# Shaping a minibinder for a metal-dependent hydrolase

The target is a metal-dependent hydrolase from unclassified Elusimicrobiota, possibly one domain of a larger protein. The site combines a largely hydrophobic helical surface with neighboring loops, one of which carries a histidine.

Target sequence: MAACITPKRVNVKPAEAEVKFQRLVSAWAKKIHAEPSRIRFQKMTKKWASCSTAGQITFNTALFAKSRKFQEAVVVHELVHLLVPNHGKLFRSIFLSFVPVGEKIFKGVSC

Starting minibinder, 72 residues long: SLEERAEEFLKTIDKNYGGDDRRYIKRQFKHILKAPKKEQIEQLKAHIKVFRDIMNKKDLDEMVSLIKESAQ

Co-folded model of the target and the binder:
Amino acid sequence: MAACITPKRVNVKPAEAEVKFQRLVSAWAKKIHAEPSRIRFQKMTKKWASCSTAGQITFNTALFAKSRKFQEAVVVHELVHLLVPNHGKLFRSIFLSFVPVGEKIFKGVSC
Amino acid sequence: SLEERAEEFLKTIDKNYGGDDRRYIKRQFKHILKAPKKEQIEQLKAHIKVFRDIMNKKDLDEMVSLIKESAQ
Repeated sequence: MAACITPKRVNVKPAEAEVKFQRLVSAWAKKIHAEPSRIRFQKMTKKWASCSTAGQITFNTALFAKSRKFQEAVVVHELVHLLVPNHGKLFRSIFLSFVPVGEKIFKGVSC
Repeated sequence: SLEERAEEFLKTIDKNYGGDDRRYIKRQFKHILKAPKKEQIEQLKAHIKVFRDIMNKKDLDEMVSLIKESAQ
């Protein structure tokens, strides 16, 4: 019995979700003019995402099951942190200019 | 030249604004001017509400004028 053992992916759903999510992040980064230095994906229990002072953004893999509107709000929120580290007036102005309904979603997103 | 006017505009921003506002205005202005000409007006439109929130009218009018000229 010779099994066709191929290391090639046949069904790598997390990788497909990561690629799709990376494209979403890239599109928003271009629009906002905020490029992360690195994007990572990690299962998280308390946060939807985090942003380091060096510009690395880590996204919770739980986001892959959320609606596109929720995903976009989290993505934009983290990208705006690359421009304005604090949640002050400028941060809110930028965030709401791109995600007008984001204040409801905003209170559920960890920075 | 347009480049000279853009440099003078950046100096005006350094003079008139501080902190995160200054940094945001300069960063976005530079990014818009580096974009392909056909994209520059769309990018200005995407950020104009924030610019209105933080810039005086004289400086905003000059920014808009520079970007419109660049996009021609």

Nothing here is measured in a lab: every structure and every effect is a computed prediction.

The binder meets the site with its second and third helices. Its R27, Q28, H31, Q43 and H47 gather around target H33 and the nearby backbone. Binder Y24 rests on target L83 and I94, V50 on target I94, and I54 on target L90, while D53 hydrogen-bonds to target S93. Each candidate is made from the current lead, initially the starting design, and compared with it.

## The third helix and its neighbors

Is Q43E/A46I expected to increase the binder's affinity for the target? No, little change is expected, and the current lead stays. Glutamate at 43 keeps glutamine's hydrogen bond to target H33 but loses its packing there. Isoleucine at 46 rests against target F98, which alanine only grazes. The mutations may offset each other, or both may matter little.

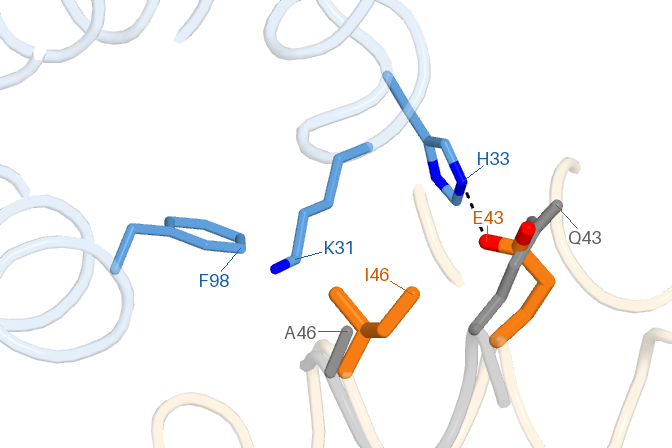
A46I and Q43E near target K31, H33 and F98, with old side chains in gray, new ones in orange and target residues in blue. Throughout, dashed lines are the polar contacts of just the one model drawn; a bond that most other predictions lack is treated as absent in the text.

How does R23A/V50I look for binding? Poor: predicted binding deteriorates, and the pair is dropped. In the current lead, binder R23 has no stable contact and V50 sits against target I94. The candidate cannot be placed reliably on the target, so there are no new contacts to read. Crowding at 50 is plausible, though the pair does not isolate it.

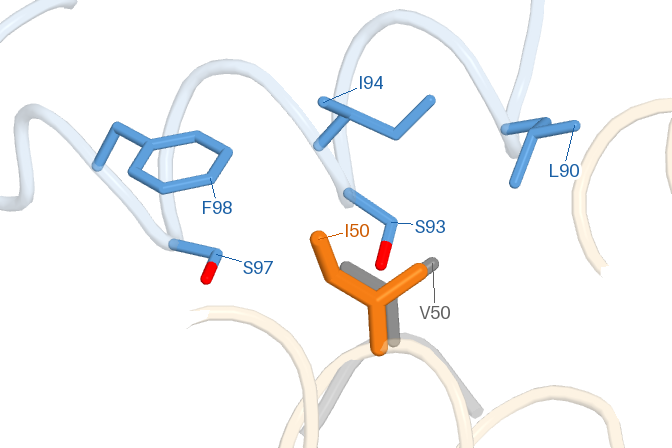
V50I beside target L90, S93, I94, S97 and F98.

If we swap in R27S/I32L, does the binder hold the target any differently? Not really: the predicted hold is about the same, and neither mutation is kept. Serine gives up arginine's hydrogen bond to the target H33 backbone and its packing on target L83. At binder position 32, leucine loses a faint touch on target H33. Even a well-formed contact can apparently be dispensable.

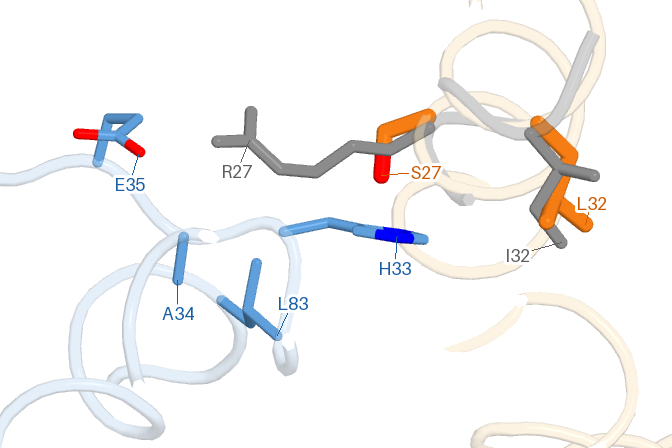
R27S and I32L with target H33, A34, E35 and L83.

Does H47M/V50L help, hurt or make no difference? It hurts predicted binding and is set aside. Binder H47 hydrogen-bonds to the backbone of target K31 and nestles against target I32, H33 and F98, while V50 meets target I94. The candidate has no dependable bound arrangement. Methionine cannot donate that hydrogen bond and leucine needs more room than valine, so either could be responsible.

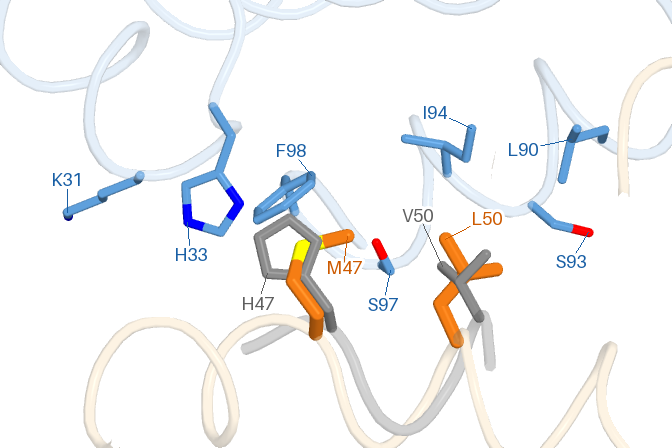
H47M and V50L among target K31, H33, L90, S93, I94, S97 and F98.

Is binding up, down or flat after V50T? Flat in the prediction, so valine stays. Threonine preserves the packing on target I94 and adds a hydrogen bond to target S93. Its shape is nearly valine's, which probably explains the tolerance. The extra bond may only repay the cost of taking a hydroxyl out of water.

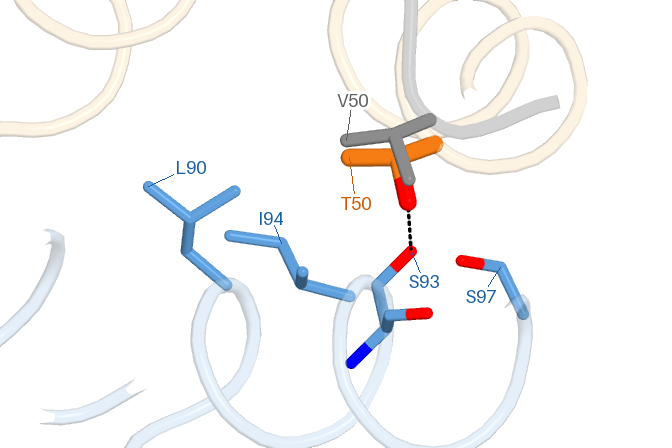
V50T next to target L90, S93, I94 and S97.

If you tried I54K, what would you anticipate for binding? A decline is predicted, and isoleucine stays. Binder I54 lies against target L90, whereas the lysine candidate finds no convincing placement. A flexible, charged side chain is probably a poor substitute in this contact between two hydrocarbon groups.

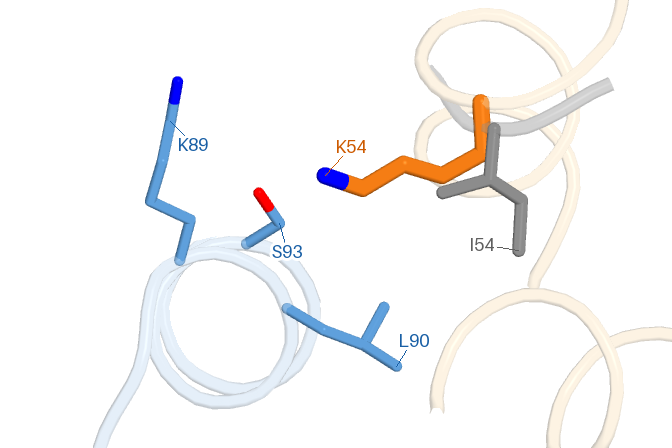
I54K near target K89, L90 and S93.

Is R23M/H47N expected to raise affinity? No, a decrease is expected, and the current lead stands. Binder R23 has no regular partner, but H47 bonds to the target K31 backbone and touches target I32, H33 and F98. The candidate's position is too uncertain to show what replaces them. Asparagine can donate a hydrogen bond but lacks histidine's ring, so lost packing is a reasonable guess, although R23M could contribute.

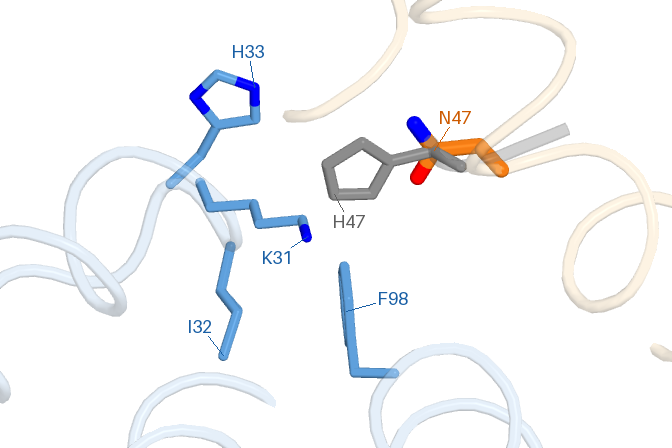
H47N with target K31, I32, H33 and F98.

How does R27Q/V50A look? Unfavorable: modelled binding weakens, and the pair is discarded. Binder R27 contacts target H33 and L83, and V50 covers target I94, but the candidate yields no trustworthy complex. Since serine is tolerated at 27 in an earlier pair, suspicion leans toward alanine being too small at 50.

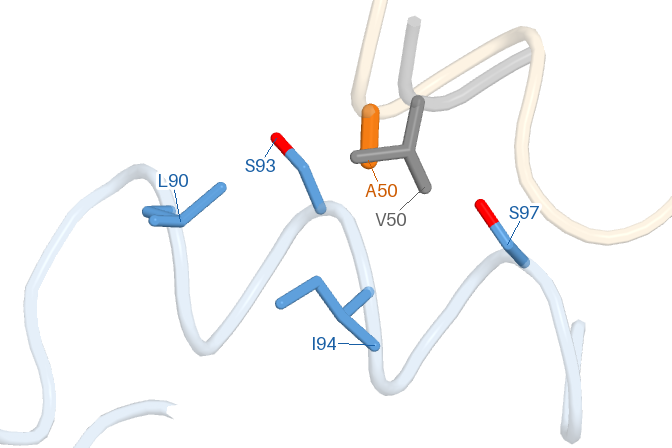
V50A facing target L90, S93, I94 and S97.

## The second helix and the edges of the site

With D21Y/K30R swapped in, does the binder hold on any differently? Yes, it is predicted to hold far better, and this candidate becomes the current lead. Aspartate at 21 only brushes target L90, while tyrosine packs against it, and binder Y24 now reaches that leucine too. Neither lysine nor arginine at binder position 30 makes a lasting contact. The contacts point to aromatic cover of target L90 as the likely cause, though D21Y is not tested alone.

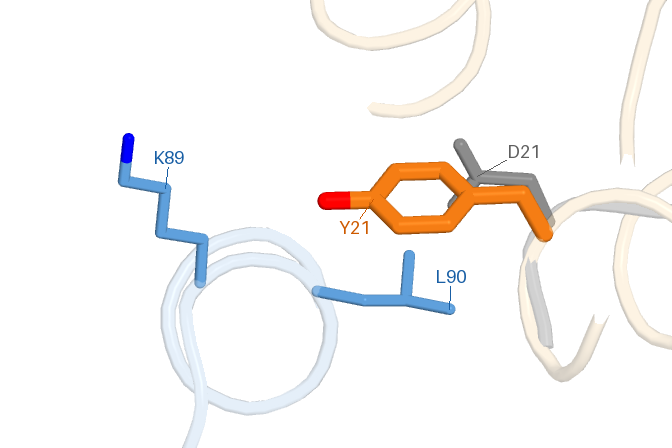
D21Y beside target K89 and L90.

How would you rate H31E: helpful, harmful or neutral? Helpful to predicted binding, so it joins the current lead. Both histidine and glutamate lie against target H33, and the contacts do not explain the gain. A negative charge may suit a region that includes target K30 and K31, but no salt bridge is seen.

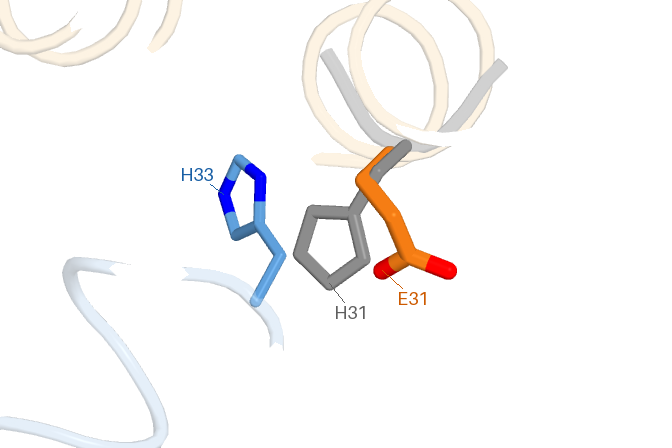
Binder mutation H31E next to target H33.

Up, down or flat: where does binding go after D20V/A46L? Up, by prediction, and both mutations are carried forward. Aspartate at 20 skims target V84, P85 and L90, whereas valine settles onto V84 and L90. At 46, alanine's slight touch on target F98 gives way to leucine packing against target K31, whose long side chain offers hydrocarbon surface. Either mutation, or both, could supply the gain.

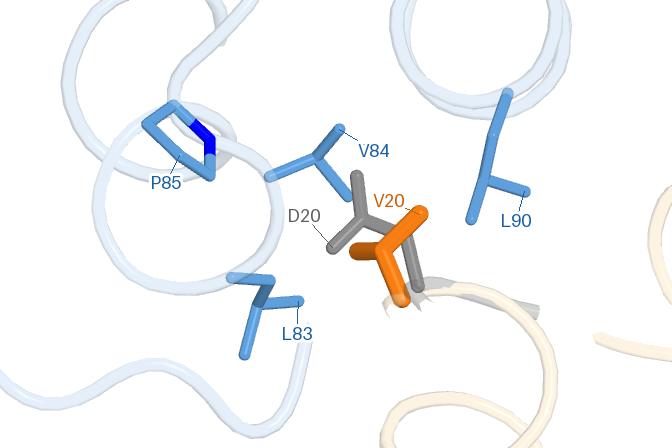
D20V among target L83, V84, P85 and L90.

What would you anticipate from V20A/R27Y? Essentially no change in computed binding, so the current lead is retained. Alanine at 20 loses target V84 and scarcely reaches L90. Tyrosine at 27 keeps the hydrogen bond to the target H33 backbone and the contact with target L83, and adds packing on H33. A loss and a gain may cancel, or both positions may be permissive.

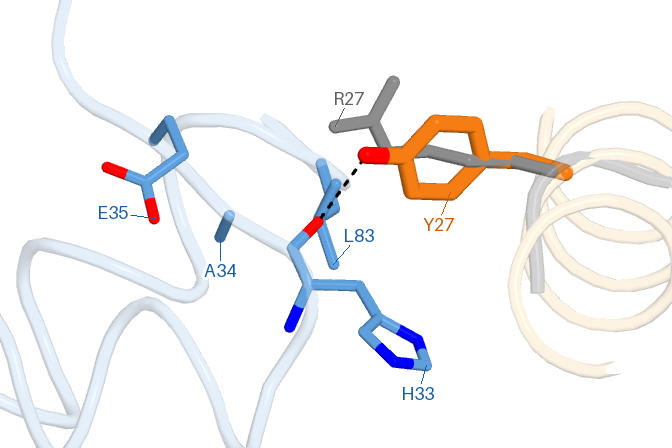
R27Y with target H33, A34, E35 and L83.

## Where both helices meet the hydrophobic surface

Is I54G expected to increase affinity? No, it is expected to lower it, and the mutation is left behind. Glycine removes isoleucine's contact with target L90, and binder Y24 loses its own contact with that leucine. Glycine may also loosen the helix. Together with the lysine result, this suggests that position 54 needs a hydrophobic side chain.

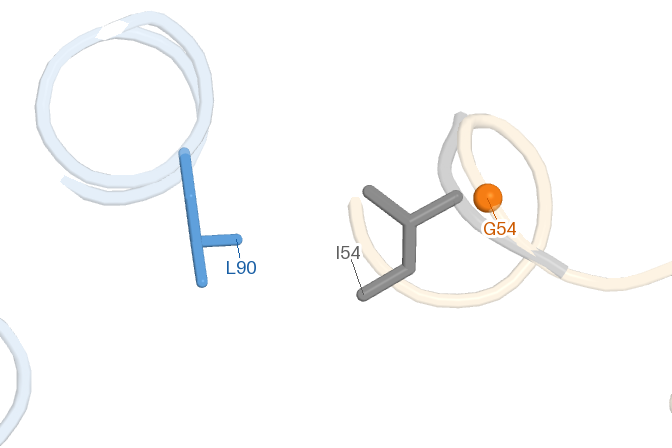
I54G opposite target L90.

How does R27A/L46F look for binding? Very poor: predicted binding falls sharply, and neither mutation is kept. In the current lead, R27 engages target H33 and L83, and L46 leans on target K31. The candidate cannot be positioned with confidence. Because other pairs tolerate serine or tyrosine at 27, a rigid phenyl ring crowding position 46 is the likelier explanation, but the effects are not separated.

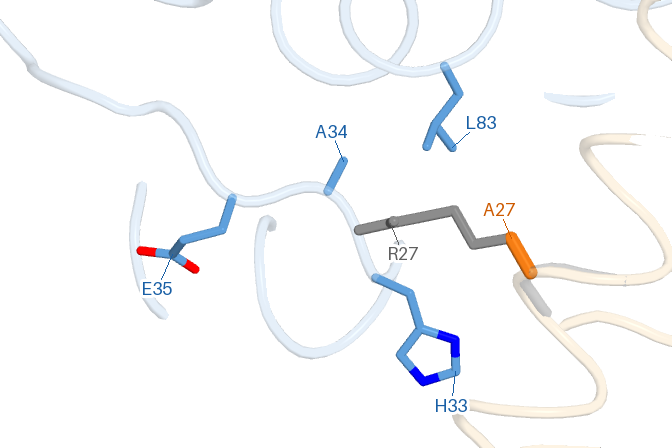
R27A, with the candidate laid onto the earlier design's pose, near target H33, A34, E35 and L83.

If we swap in V50I alone, does the grip change? Yes, the predicted grip weakens, and valine stays. Isoleucine keeps the contact with target I94 and also reaches target S97 and F98. More contact need not mean a better fit: the added bulk may hold the helices slightly apart. A preference for valine's size also fits the neutral threonine and the losing pairs that carry alanine, leucine or isoleucine.

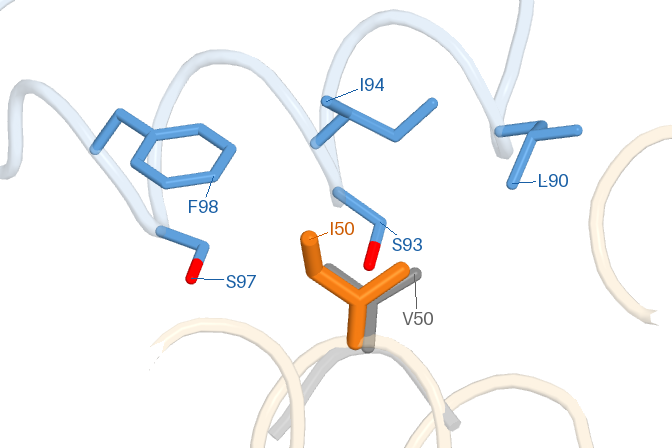
V50I with target L90, S93, I94, S97 and F98.

Does V20N help, hurt or leave things alone? It is neutral for predicted binding and is not adopted. Asparagine stays against target V84 but gives up valine's contact with target L90. With alanine also tolerated in a pair, valine's packing seems unnecessary. The earlier gain from D20V/A46L may therefore come from removing aspartate's charge, from adding leucine, or from both.

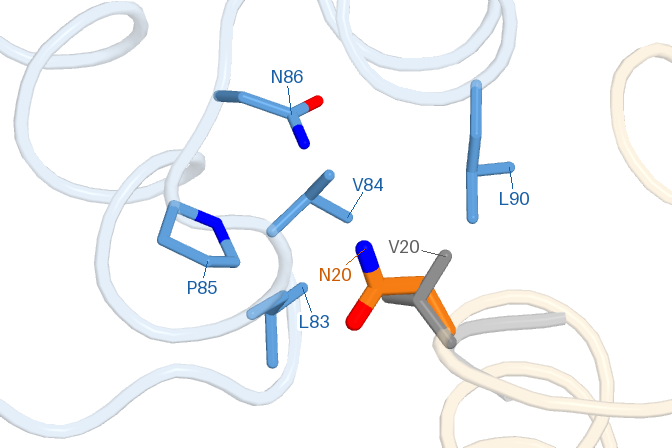
V20N near target L83, V84, P85, N86 and L90.

Is binding up, down or flat after Y24S? Far down in the prediction, so tyrosine stays. Binder Y24 spans target L83, L90 and I94, and with serine no reliable bound structure emerges. A small polar side chain cannot cover the same surface, which suggests that the ring is a central anchor.

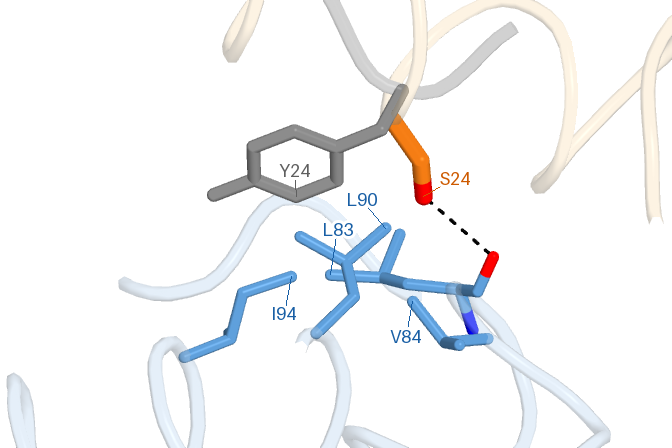
Y24S among target L83, V84, L90 and I94.

## The whole interface

The best design overall carries D20V/D21Y/K30R/H31E/A46L and is predicted to bind far better than the start, with a confidently modelled interface.

Final sequence: SLEERAEEFLKTIDKNYGGVYRRYIKRQFREILKAPKKEQIEQLKLHIKVFRDIMNKKDLDEMVSLIKESAQ

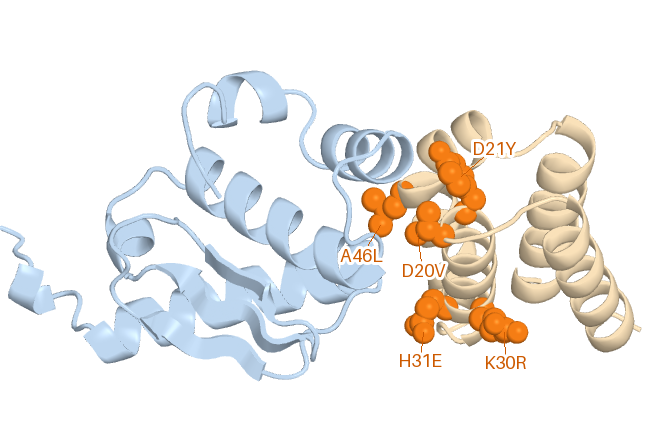
The final complex, with the target in pale blue, the binder in pale orange and side chains that differ from the start as orange spheres.

The predictions favor hydrophobic cover over target L83, L90 and I94. On the binder, that means a broad ring like Y24, a nonpolar side chain like I54, probably an aromatic at 21, and something the size of valine or threonine at 50.

Around target H33, they favor glutamate at binder position 31 and appear to favor H47, which combines ring packing with a hydrogen bond to the target backbone. Binder Q28 and Q43 bond to target H33 in both the starting and final designs, as D53 does to target S93, though their individual worth is untested. Binder positions 20 and 27 accept some variety, and leucine fits at 46.

The predictions argue against a small polar residue at binder position 24, lysine or glycine at 54, and added bulk at 50. With less certainty, because the evidence comes from pairs, they also discourage shrinking 50, replacing H47, placing phenylalanine at 46, and leaving aspartates at 20 and 21 beside the target's hydrophobic surface.